# An antibody Fv against Cmr5

A proline sits amid lysines and an aspartate in a loop of Cmr5, a bacterial protein associated with the CRISPR type III-B/RAMP module. This loop and the nearby helices form the site for an antibody Fv. The structures here are computed, and every effect on binding comes from calculation rather than experiment.

Target: MENLDLKCAEVGKAIAGSSAADVGLLKKALGVLEEQGVYALFLFLKIQRKKNSEEIPSSCEDFLRQTPKDKPLLGAGDLWDGLKKLSENLDDLLFARDLLRQVFIYALYHQQAKSGE

Starting design: VH: EVQLVESGGGLVQPGGSLRLSCVASGLIFHISEMSWVRQAPGKGLEWVSAISGWDDNTYYSDSVKGRFTISRDSSMNTLYLQMDSLRVEDTAVYFCARQRTLYDSSRGYRFSVIDYWGQGTLVTVSS VL: QSVVTQPPSVSAAPGQKVTISCSGGSFDEGYFIVSWYQQLPGTAPKLLIYDNNLRASGIPDRFSGSKSGTSATLDITGLQTGDEADYYCGTSVPNTPIPVFGGGTKLTVL

Co-folded model of the target and the binder:
């Protein structure tokens, strides 16, 4: 049985470990996701110019391409075409948003734990 | 940019052991499916072993089952291949690879592909 | 036994089109999903085509793939001397991540 909360936590921890991640970036990403959605989140993450910044959107992409295990939210092929197709099913889009929200919440907590002790 | 750098190849006698390493960068290692593919001199590609993302489930070709062990250390971003009871026919260049299991949503199926390859490390098994 | 078959060699002149075939006659059609790899002399393989006809990032459109039933092809148009390489088709064993490679096709540009 697939444990999606655990998977979100693992991806979130991995994102927090990227040299491109910091509390400010993660808060902005979460805000973009909540206010503007999944497509906008990927745009926001891909315009970042920090060294290794591509690790963060790549992690989100890989997660959606593998999750849920039986029928992943993001299919093979171009990312932007996949996100457009995802947007055509409201239940799947909202589910993807909820998963990515959890990912970034976990990433933020891991970053704050490192800096705040 | 994804980079895979293998090391640990060399000359070994039949019955001996070697451990290959592959250091990965530019990817989220512990969620990535990783594999080893080998190529004997002048021959084609032969898949050897894979380790899944998340669960670390391991898979082996029949030619190496019981002799080779794939593992990884996600804290070091390093994939390993422990090769025991080596035989002359194990002589090959060994490539570290990132393997992906993808879903084609238009057609409703899964498939696997290797989208990144390292440069390879040579293992020679000779008496 | 699950075997993927390729011709051992093909050749064509610069600027021409060449077609490399790949047969998975022992696979059910729905399980025969093909990728193509290029291996230039002395180098590691590189992904060209996956999911039968999708180009990998950075691969020019003069490389194209197709599949019909359990037969697949890689087409290379505008052939260049730098295309001289070994080409492998690959597929996976059903319900596993285990790849199966063809024997490879040596392309000579004459």
């Amino acid at each position: 049985m697939e444990n999606l909360d655990l998977k979100c936590a693992e991806v979130g921890k991995a994102i927090a470990g990227s040299s491109a991640a910091d509390v400010g970036l993660l808060k902005k990403a979460l805000g973009v996701l909540e206010e503007q959605g999944v497509y906008a989140l990927f745009l926001f993450l891909k315009i970042q110019r920090k060294k290794n910044s591509e690790e963060i959107p790549s992690s989100c992409e890989d997660f959606l391409r593998q999750t849920p295990k039986d029928k992943p939210l993001l299919g093979a092929g171009d990312l932007w075409d996949g996100l457009k197709k995802l947007s055509e099913n409201l239940d799947d889009l909202l589910f993807a948003r909820d998963l990515l929200r959890q990912v970034f919440i976990y990433a933020l907590y891991h970053q704050q734990a490192k800096s705040g002790e | 940019e994804v980079q895979l750098v293998e090391s640990g190849g060399g000359l070994v006698q039949p019955g001996g052991s070697l451990r290959l390493s592959c250091v990965a960068s530019g990817l989220i290692f512990h969620i990535s499916e990783m594999s080893w593919v080998r190529q004997a001199p002048g021959k084609g590609l032969e898949w050897v072993s894979a380790i899944s993302g998340w669960d670390d489930n391991t898979y082996y070709s029949d030619s190496v089952k019981g002799r080779f062990t794939i593992s990884r250390d996600s804290s070091m971003n390093t994939l390993y291949l422990q090769m025991d009871s080596l035989r002359v026919e194990d002589t090959a260049v060994y490539f570290c690879a990132r393997q992906r299991t993808l879903y084609d949503s238009s057609r409703g199926y899964r498939f696997s592909v290797i989208d990144y390859w390292g440069q390879g490390t040579l293992v020679t098994v000779s008496s | 036994q699950s075997v993927v078959t390729q011709p051992p060699s093909v050749s064509a002149a610069p600027g021409q089109k060449v077609t490399i075939s790949c047969s998975g006659g022992s696979f059910d059609e729905g399980y025969f999903i093909v990728s193509w790899y290029q291996q230039l002399p002395g180098t590691a393989p590189k992904l060209l085509i996956y999911d039968n006809n999708l180009r990998a990032s950075g691969i020019p459109d003069r490389f194209s793939g197709s599949k019909s039933g359990t037969s697949a092809t890689l087409d290379i148009t505008g052939l260049q001397t730098g295309d001289e390489a070994d080409y492998y088709c690959g597929t996976s064993v059903p319900n596993t991540p285990i790849p199966v490679f063809g024997g490879g096709t040596k392309l000579t540009v004459l």

Numbering runs sequentially along each chain, not by an antibody scheme. Each step is made from, and compared with, the best design so far.

## CDR-H3 and CDR-H2 on the loop and helices

The first step, heavy-chain arginine 110 to leucine, brings a large predicted loss. The arginine donates hydrogen bonds to the target backbone at Lys69 and Asp70 and rests against Pro72. The variant cannot be placed with confidence, so its contacts are unknown. Leucine is shorter and has no side-chain donor, which suggests that this loop needs reach and polarity.

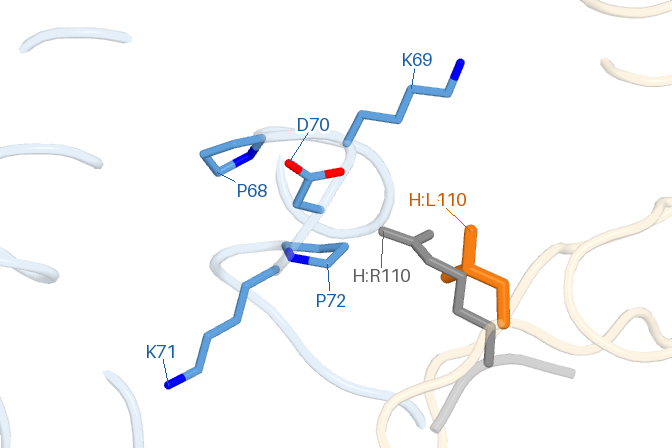
Heavy-chain arginine 110 to leucine, overlaid on the earlier pose, with the old side chain gray, the new one orange and target residues Pro68 to Pro72 blue. The close-ups each come from a single predicted structure, whose polar contacts are dashed; only those that persist from model to model count as bonds in the text.

Heavy-chain tryptophan 54 to serine, together with heavy-chain aspartate 104 to phenylalanine, comes out far behind in the prediction. The tryptophan covers the target's Lys7, Glu10 and Val11, while the aspartate only grazes its Ala76. No reliable pose emerges. Losing the broad indole ring is a plausible cause, but the substitutions cannot be separated.

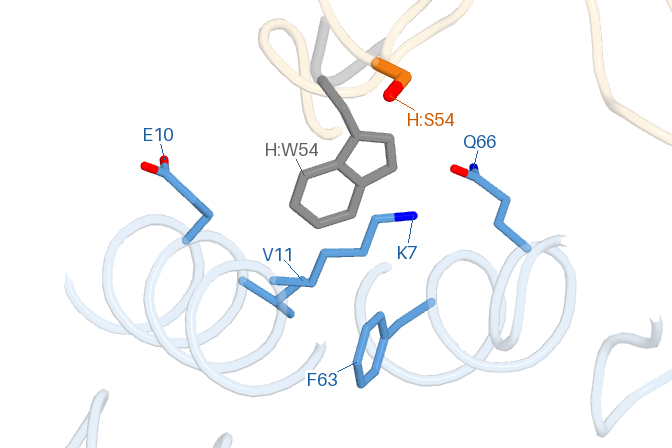
Heavy-chain tryptophan 54 to serine, overlaid on the earlier pose, by target Lys7, Glu10 and Val11.

Heavy-chain tyrosine 103 to serine gives a predicted loss. The tyrosine lies against the target's Lys71 and Pro72, and its backbone hydrogen-bonds to that of target Ala76. The variant's placement is uncertain. Serine could still form the backbone bond, so the missing ring is the likelier problem: aromatic faces pack well on proline and on lysine's hydrocarbon stem.

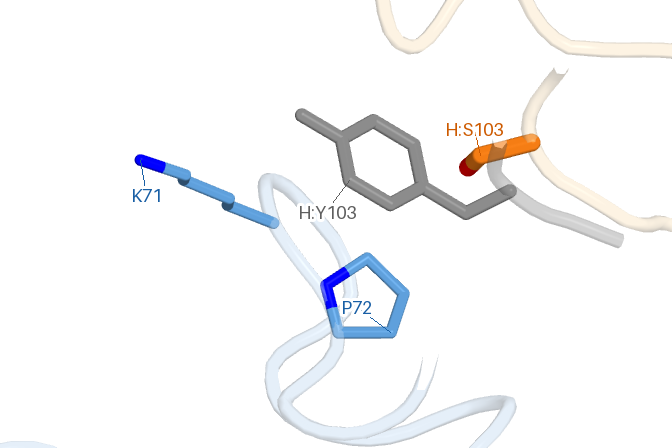
Heavy-chain tyrosine 103 to serine, overlaid on the earlier pose, beside target Lys71 and Pro72.

Heavy-chain serine 105 to arginine, with heavy-chain isoleucine 114 to phenylalanine, comes out ahead in the prediction, and both are carried forward. The serine merely brushes the target's Gly75 and Lys85. The arginine forms a salt bridge with target Asp92, hydrogen-bonds to the Pro72 backbone and lies along Leu73 and Gly75, although it nears the like-charged Lys71. Heavy-chain position 114 has no lasting target contact before or after.

Elsewhere, heavy-chain Arg100 gains a salt bridge to target Glu61, and light-chain Leu54 meets target Gly77. The arginine's contacts offer an explanation, but the gain belongs to the pair.

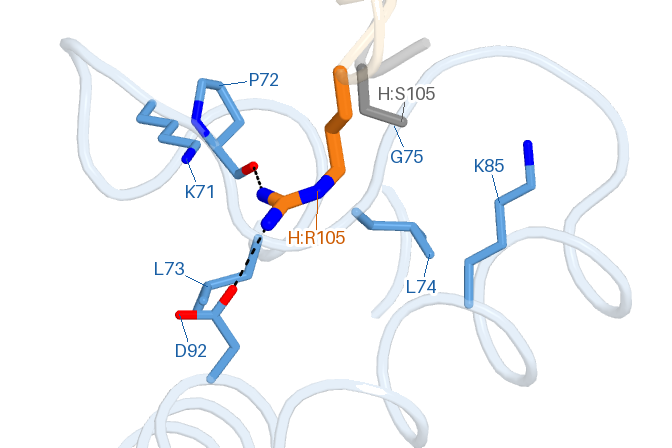
Heavy-chain serine 105 to arginine, among target Lys71, Pro72, Leu73, Gly75 and Asp92.

Heavy-chain threonine 101 to glycine yields a predicted gain and is kept. Both residues only skim the target's Arg65, so contacts do not explain the result. Glycine permits backbone angles that threonine disfavors, and may let CDR-H3 settle more easily.

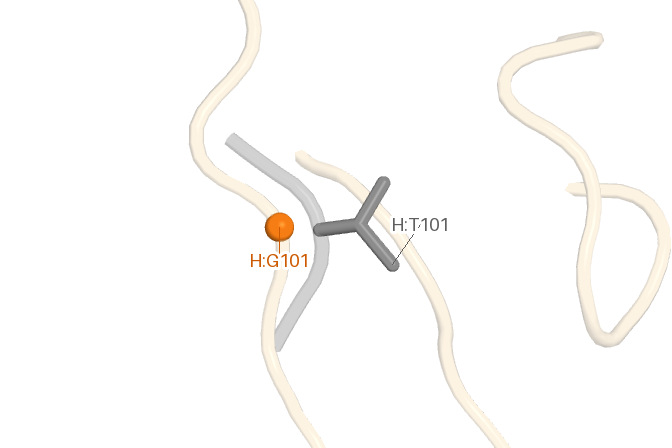
Heavy-chain threonine 101 to glycine, with no target residue near enough to draw.

Changing heavy-chain arginine 100 to serine and heavy-chain tyrosine 103 to valine produces a large predicted loss, with no dependable pose. The arginine forms salt bridges with the target's Glu61 and Asp62 despite the nearby Arg65, and serine has no charge to offer them. Valine, like serine earlier, lacks a ring for target Lys71 and Pro72. Either substitution, or both, could be responsible.

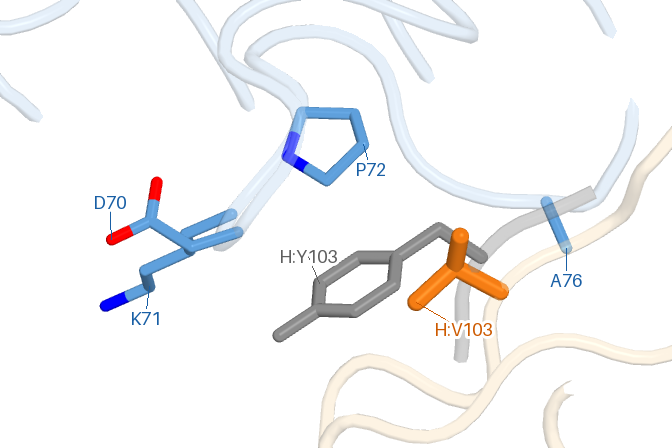
Heavy-chain tyrosine 103 to valine, overlaid on the earlier pose, near target Lys71, Pro72 and Ala76.

## The helical face and the surrounding CDRs

Heavy-chain tryptophan 54 to tyrosine, paired with light-chain valine 93 to aspartate, falls far behind in the prediction. Tyrosine still touches the target's Lys7 and Glu10, but gives up the tryptophan's contact with Val11 and the hydrogen bond it makes in this design to Gln66. Heavy-chain His30 also loses its hydrogen bond to target Glu10. The smaller ring may fit less well. Light-chain position 93 stays clear of the target, though its new charge could matter indirectly.

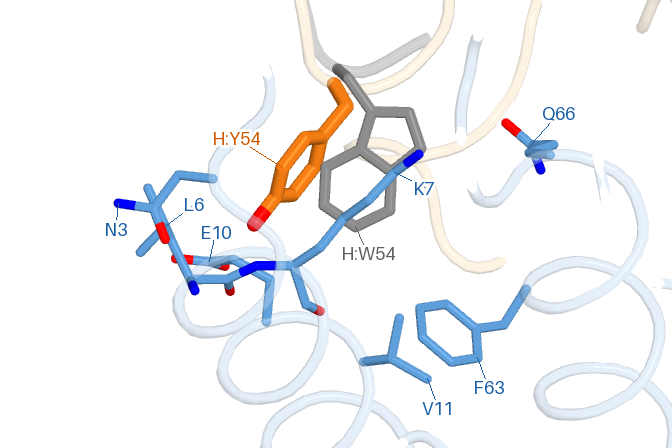
Heavy-chain tryptophan 54 to tyrosine, near target Lys7, Glu10, Val11 and Gln66.

Heavy-chain isoleucine 28 to leucine, with heavy-chain leucine 102 to valine, results in a large predicted loss. The isoleucine nestles against the target's Val11, Ala14 and Ser59, and the original leucine against its Arg65 and Ala76. The variant has no trustworthy pose. Both substitutions stay hydrophobic, so branching or length may matter at one or both positions.

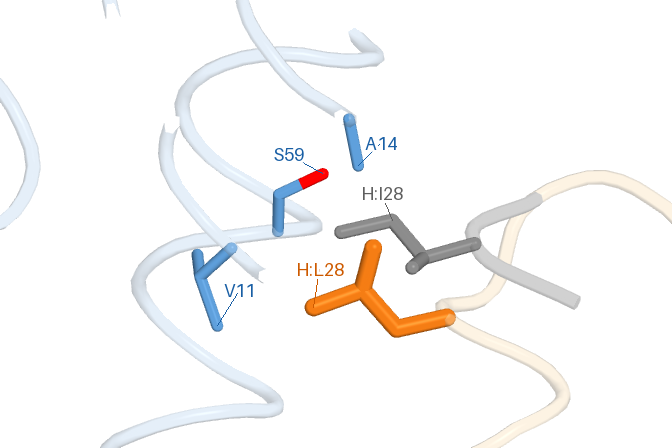
Heavy-chain isoleucine 28 to leucine, by target Val11, Ala14 and Ser59.

Heavy-chain histidine 30 to lysine comes out ahead in the prediction and joins the best design so far. The histidine both touches and hydrogen-bonds to target Glu10, whereas the lysine only packs against it. Meanwhile, the backbone of heavy-chain Glu1 gains hydrogen bonds to target Asn52 and Glu55, and heavy-chain Trp54 reaches target Leu6. A positive charge near a glutamate may help, but no salt bridge appears, and the benefit could lie in these wider adjustments.

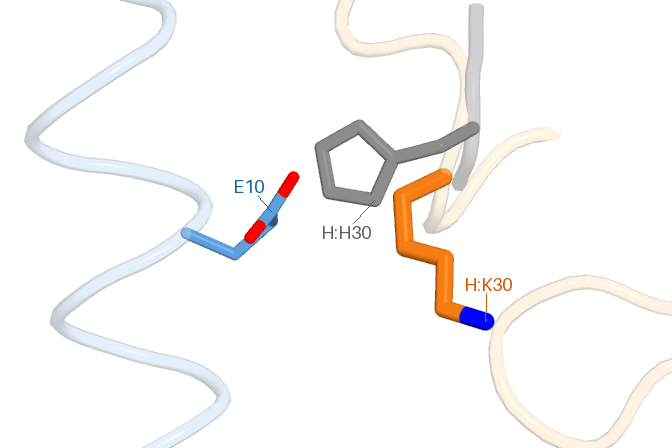
Heavy-chain histidine 30 to lysine, beside target Glu10.

Heavy-chain tryptophan 54 to leucine, with heavy-chain serine 106 to aspartate, comes out behind in the prediction. The tryptophan spans the target's Leu6, Lys7 and Glu10, while the leucine meets Lys7, Val11 and Phe63. Heavy-chain position 106 holds no steady contact in either form. Heavy-chain Glu1 loses its hydrogen bonds, and heavy-chain Ile28 trades target Val11 for Glu55. New heavy-chain contacts, from Gly26 to target Glu55 and from Ile31 to target Ser59, apparently do not compensate.

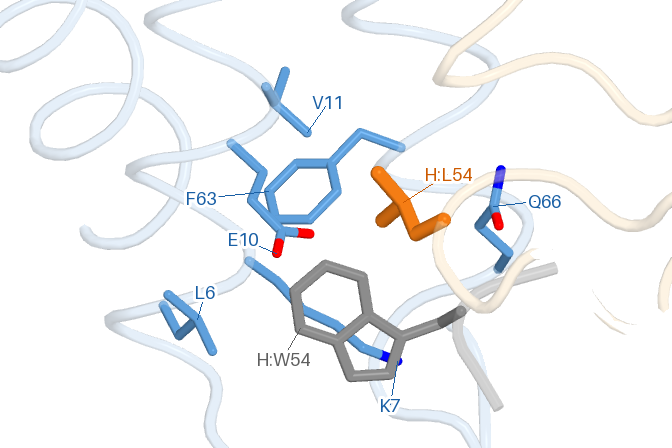
Heavy-chain tryptophan 54 to leucine, among target Leu6, Lys7, Glu10, Val11 and Phe63.

Heavy-chain isoleucine 31 to leucine, combined with heavy-chain serine 32 to threonine, shows a predicted loss. The leucine keeps the backbone hydrogen bond to target Gln66 and adds contact with target Lys7. Neither serine nor threonine engages the target, but heavy-chain Glu1 loses its bond to target Asn52. This step alone cannot apportion the loss.

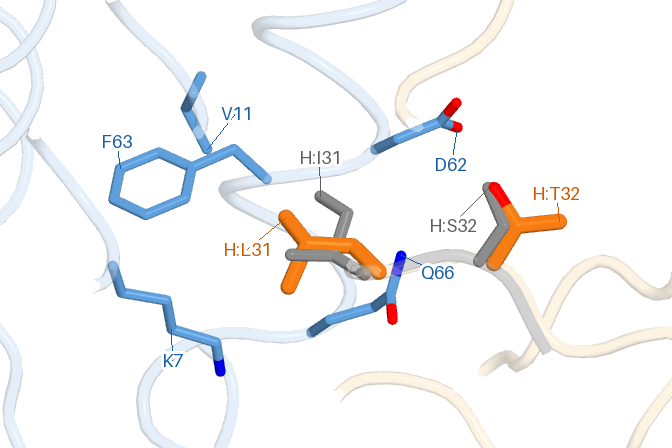
Heavy-chain isoleucine 31 to leucine and serine 32 to threonine, near target Lys7, Asp62 and Gln66.

On its own, heavy-chain isoleucine 31 to leucine comes out about level in the prediction and is not kept. The bond to target Gln66 uses the backbone, which either residue supplies, and the added contact with target Lys7 seems to be worth little.

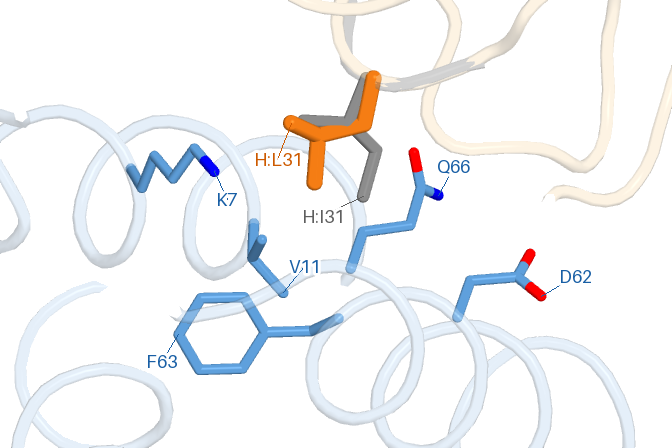
Heavy-chain isoleucine 31 to leucine, near target Lys7, Val11 and Gln66.

Heavy-chain serine 32 to threonine alone gives a predicted loss, making it the likely source of the pair's deficit. The position still has no steady target contact, yet heavy-chain Glu1 loses its bonds to target Asn52 and Glu55. The extra methyl group may disturb how CDR-H1 sits.

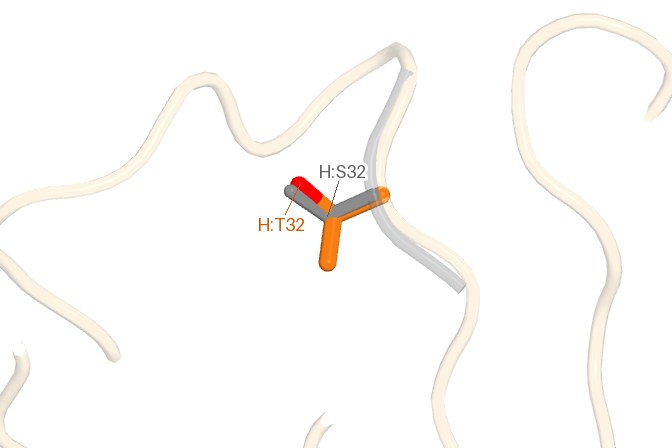
Heavy-chain serine 32 to threonine, with no target residue within drawing range.

By itself, heavy-chain tryptophan 54 to leucine falls behind in the prediction, so the earlier loss does not require heavy-chain Asp106. Leucine again exchanges target Leu6 and Glu10 for Val11 and Phe63. Heavy-chain Ile28 and Ile31 shift their contacts, and heavy-chain Glu1 again loses its bonds. A smaller side chain here appears to reseat the neighboring CDR-H1 less favorably.

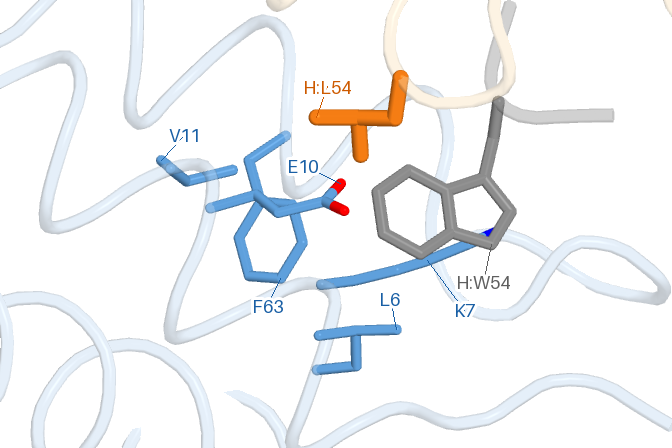
Heavy-chain tryptophan 54 to leucine, by target Leu6, Lys7, Glu10, Val11 and Phe63.

Heavy-chain asparagine 57 to aspartate leaves the prediction essentially unchanged and is not adopted. Neither residue makes a lasting target contact, so the added charge finds no partner. Light-chain Leu54 loses contact with target Asp78 at no evident cost.

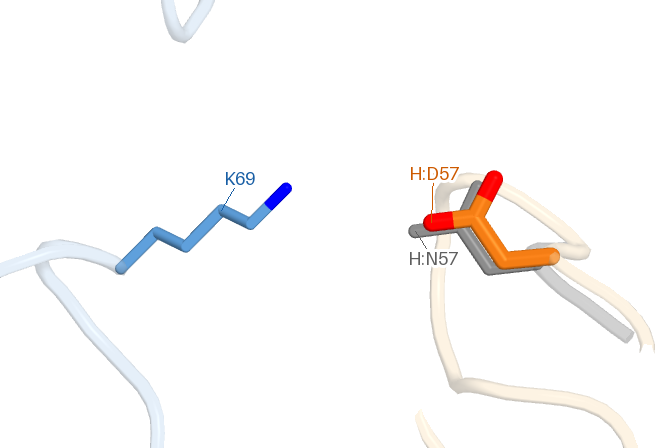
Heavy-chain asparagine 57 to aspartate, near target Lys69.

## The whole interface

The best design overall carries four heavy-chain substitutions: histidine 30 to lysine, threonine 101 to glycine, serine 105 to arginine and isoleucine 114 to phenylalanine. It comes out far ahead of the start in the prediction, with a confidently modelled interface.

Final design: VH: EVQLVESGGGLVQPGGSLRLSCVASGLIFKISEMSWVRQAPGKGLEWVSAISGWDDNTYYSDSVKGRFTISRDSSMNTLYLQMDSLRVEDTAVYFCARQRGLYDRSRGYRFSVFDYWGQGTLVTVSS VL: QSVVTQPPSVSAAPGQKVTISCSGGSFDEGYFIVSWYQQLPGTAPKLLIYDNNLRASGIPDRFSGSKSGTSATLDITGLQTGDEADYYCGTSVPNTPIPVFGGGTKLTVL

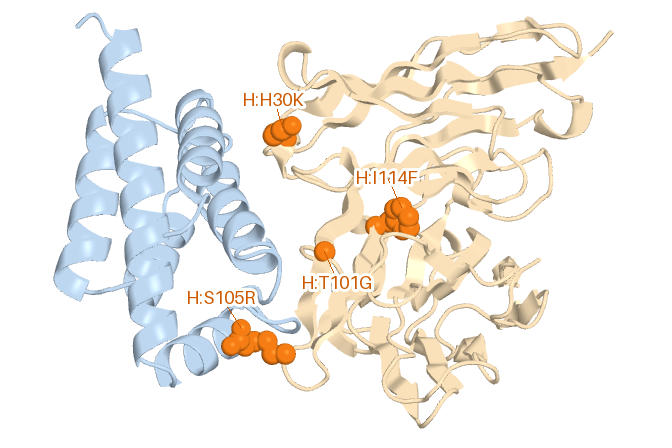
The final complex, with the target pale blue, the binder pale orange and the side chains that differ from the start as orange spheres.

At the target's Pro72 loop, the predictions favor an aromatic ring at heavy-chain position 103 and a long hydrogen-bond donor, arginine, at 110. On the helices they favor the broad heavy-chain Trp54 over target Leu6, Lys7 and Glu10, with heavy-chain Lys30 beside Glu10. Glycine is preferred to threonine at heavy-chain position 101.

Evidence from paired substitutions also supports heavy-chain Arg100 facing target Glu61 and Asp62, heavy-chain Arg105 reaching target Asp92 (introduced with heavy-chain Phe114), and the hydrophobic heavy-chain Ile28 and Leu102.

The predictions argue against shrinking the aromatic side chains, stripping charge from the contacting arginines, or enlarging heavy-chain Ser32 to threonine, even though that position has no steady contact with Cmr5.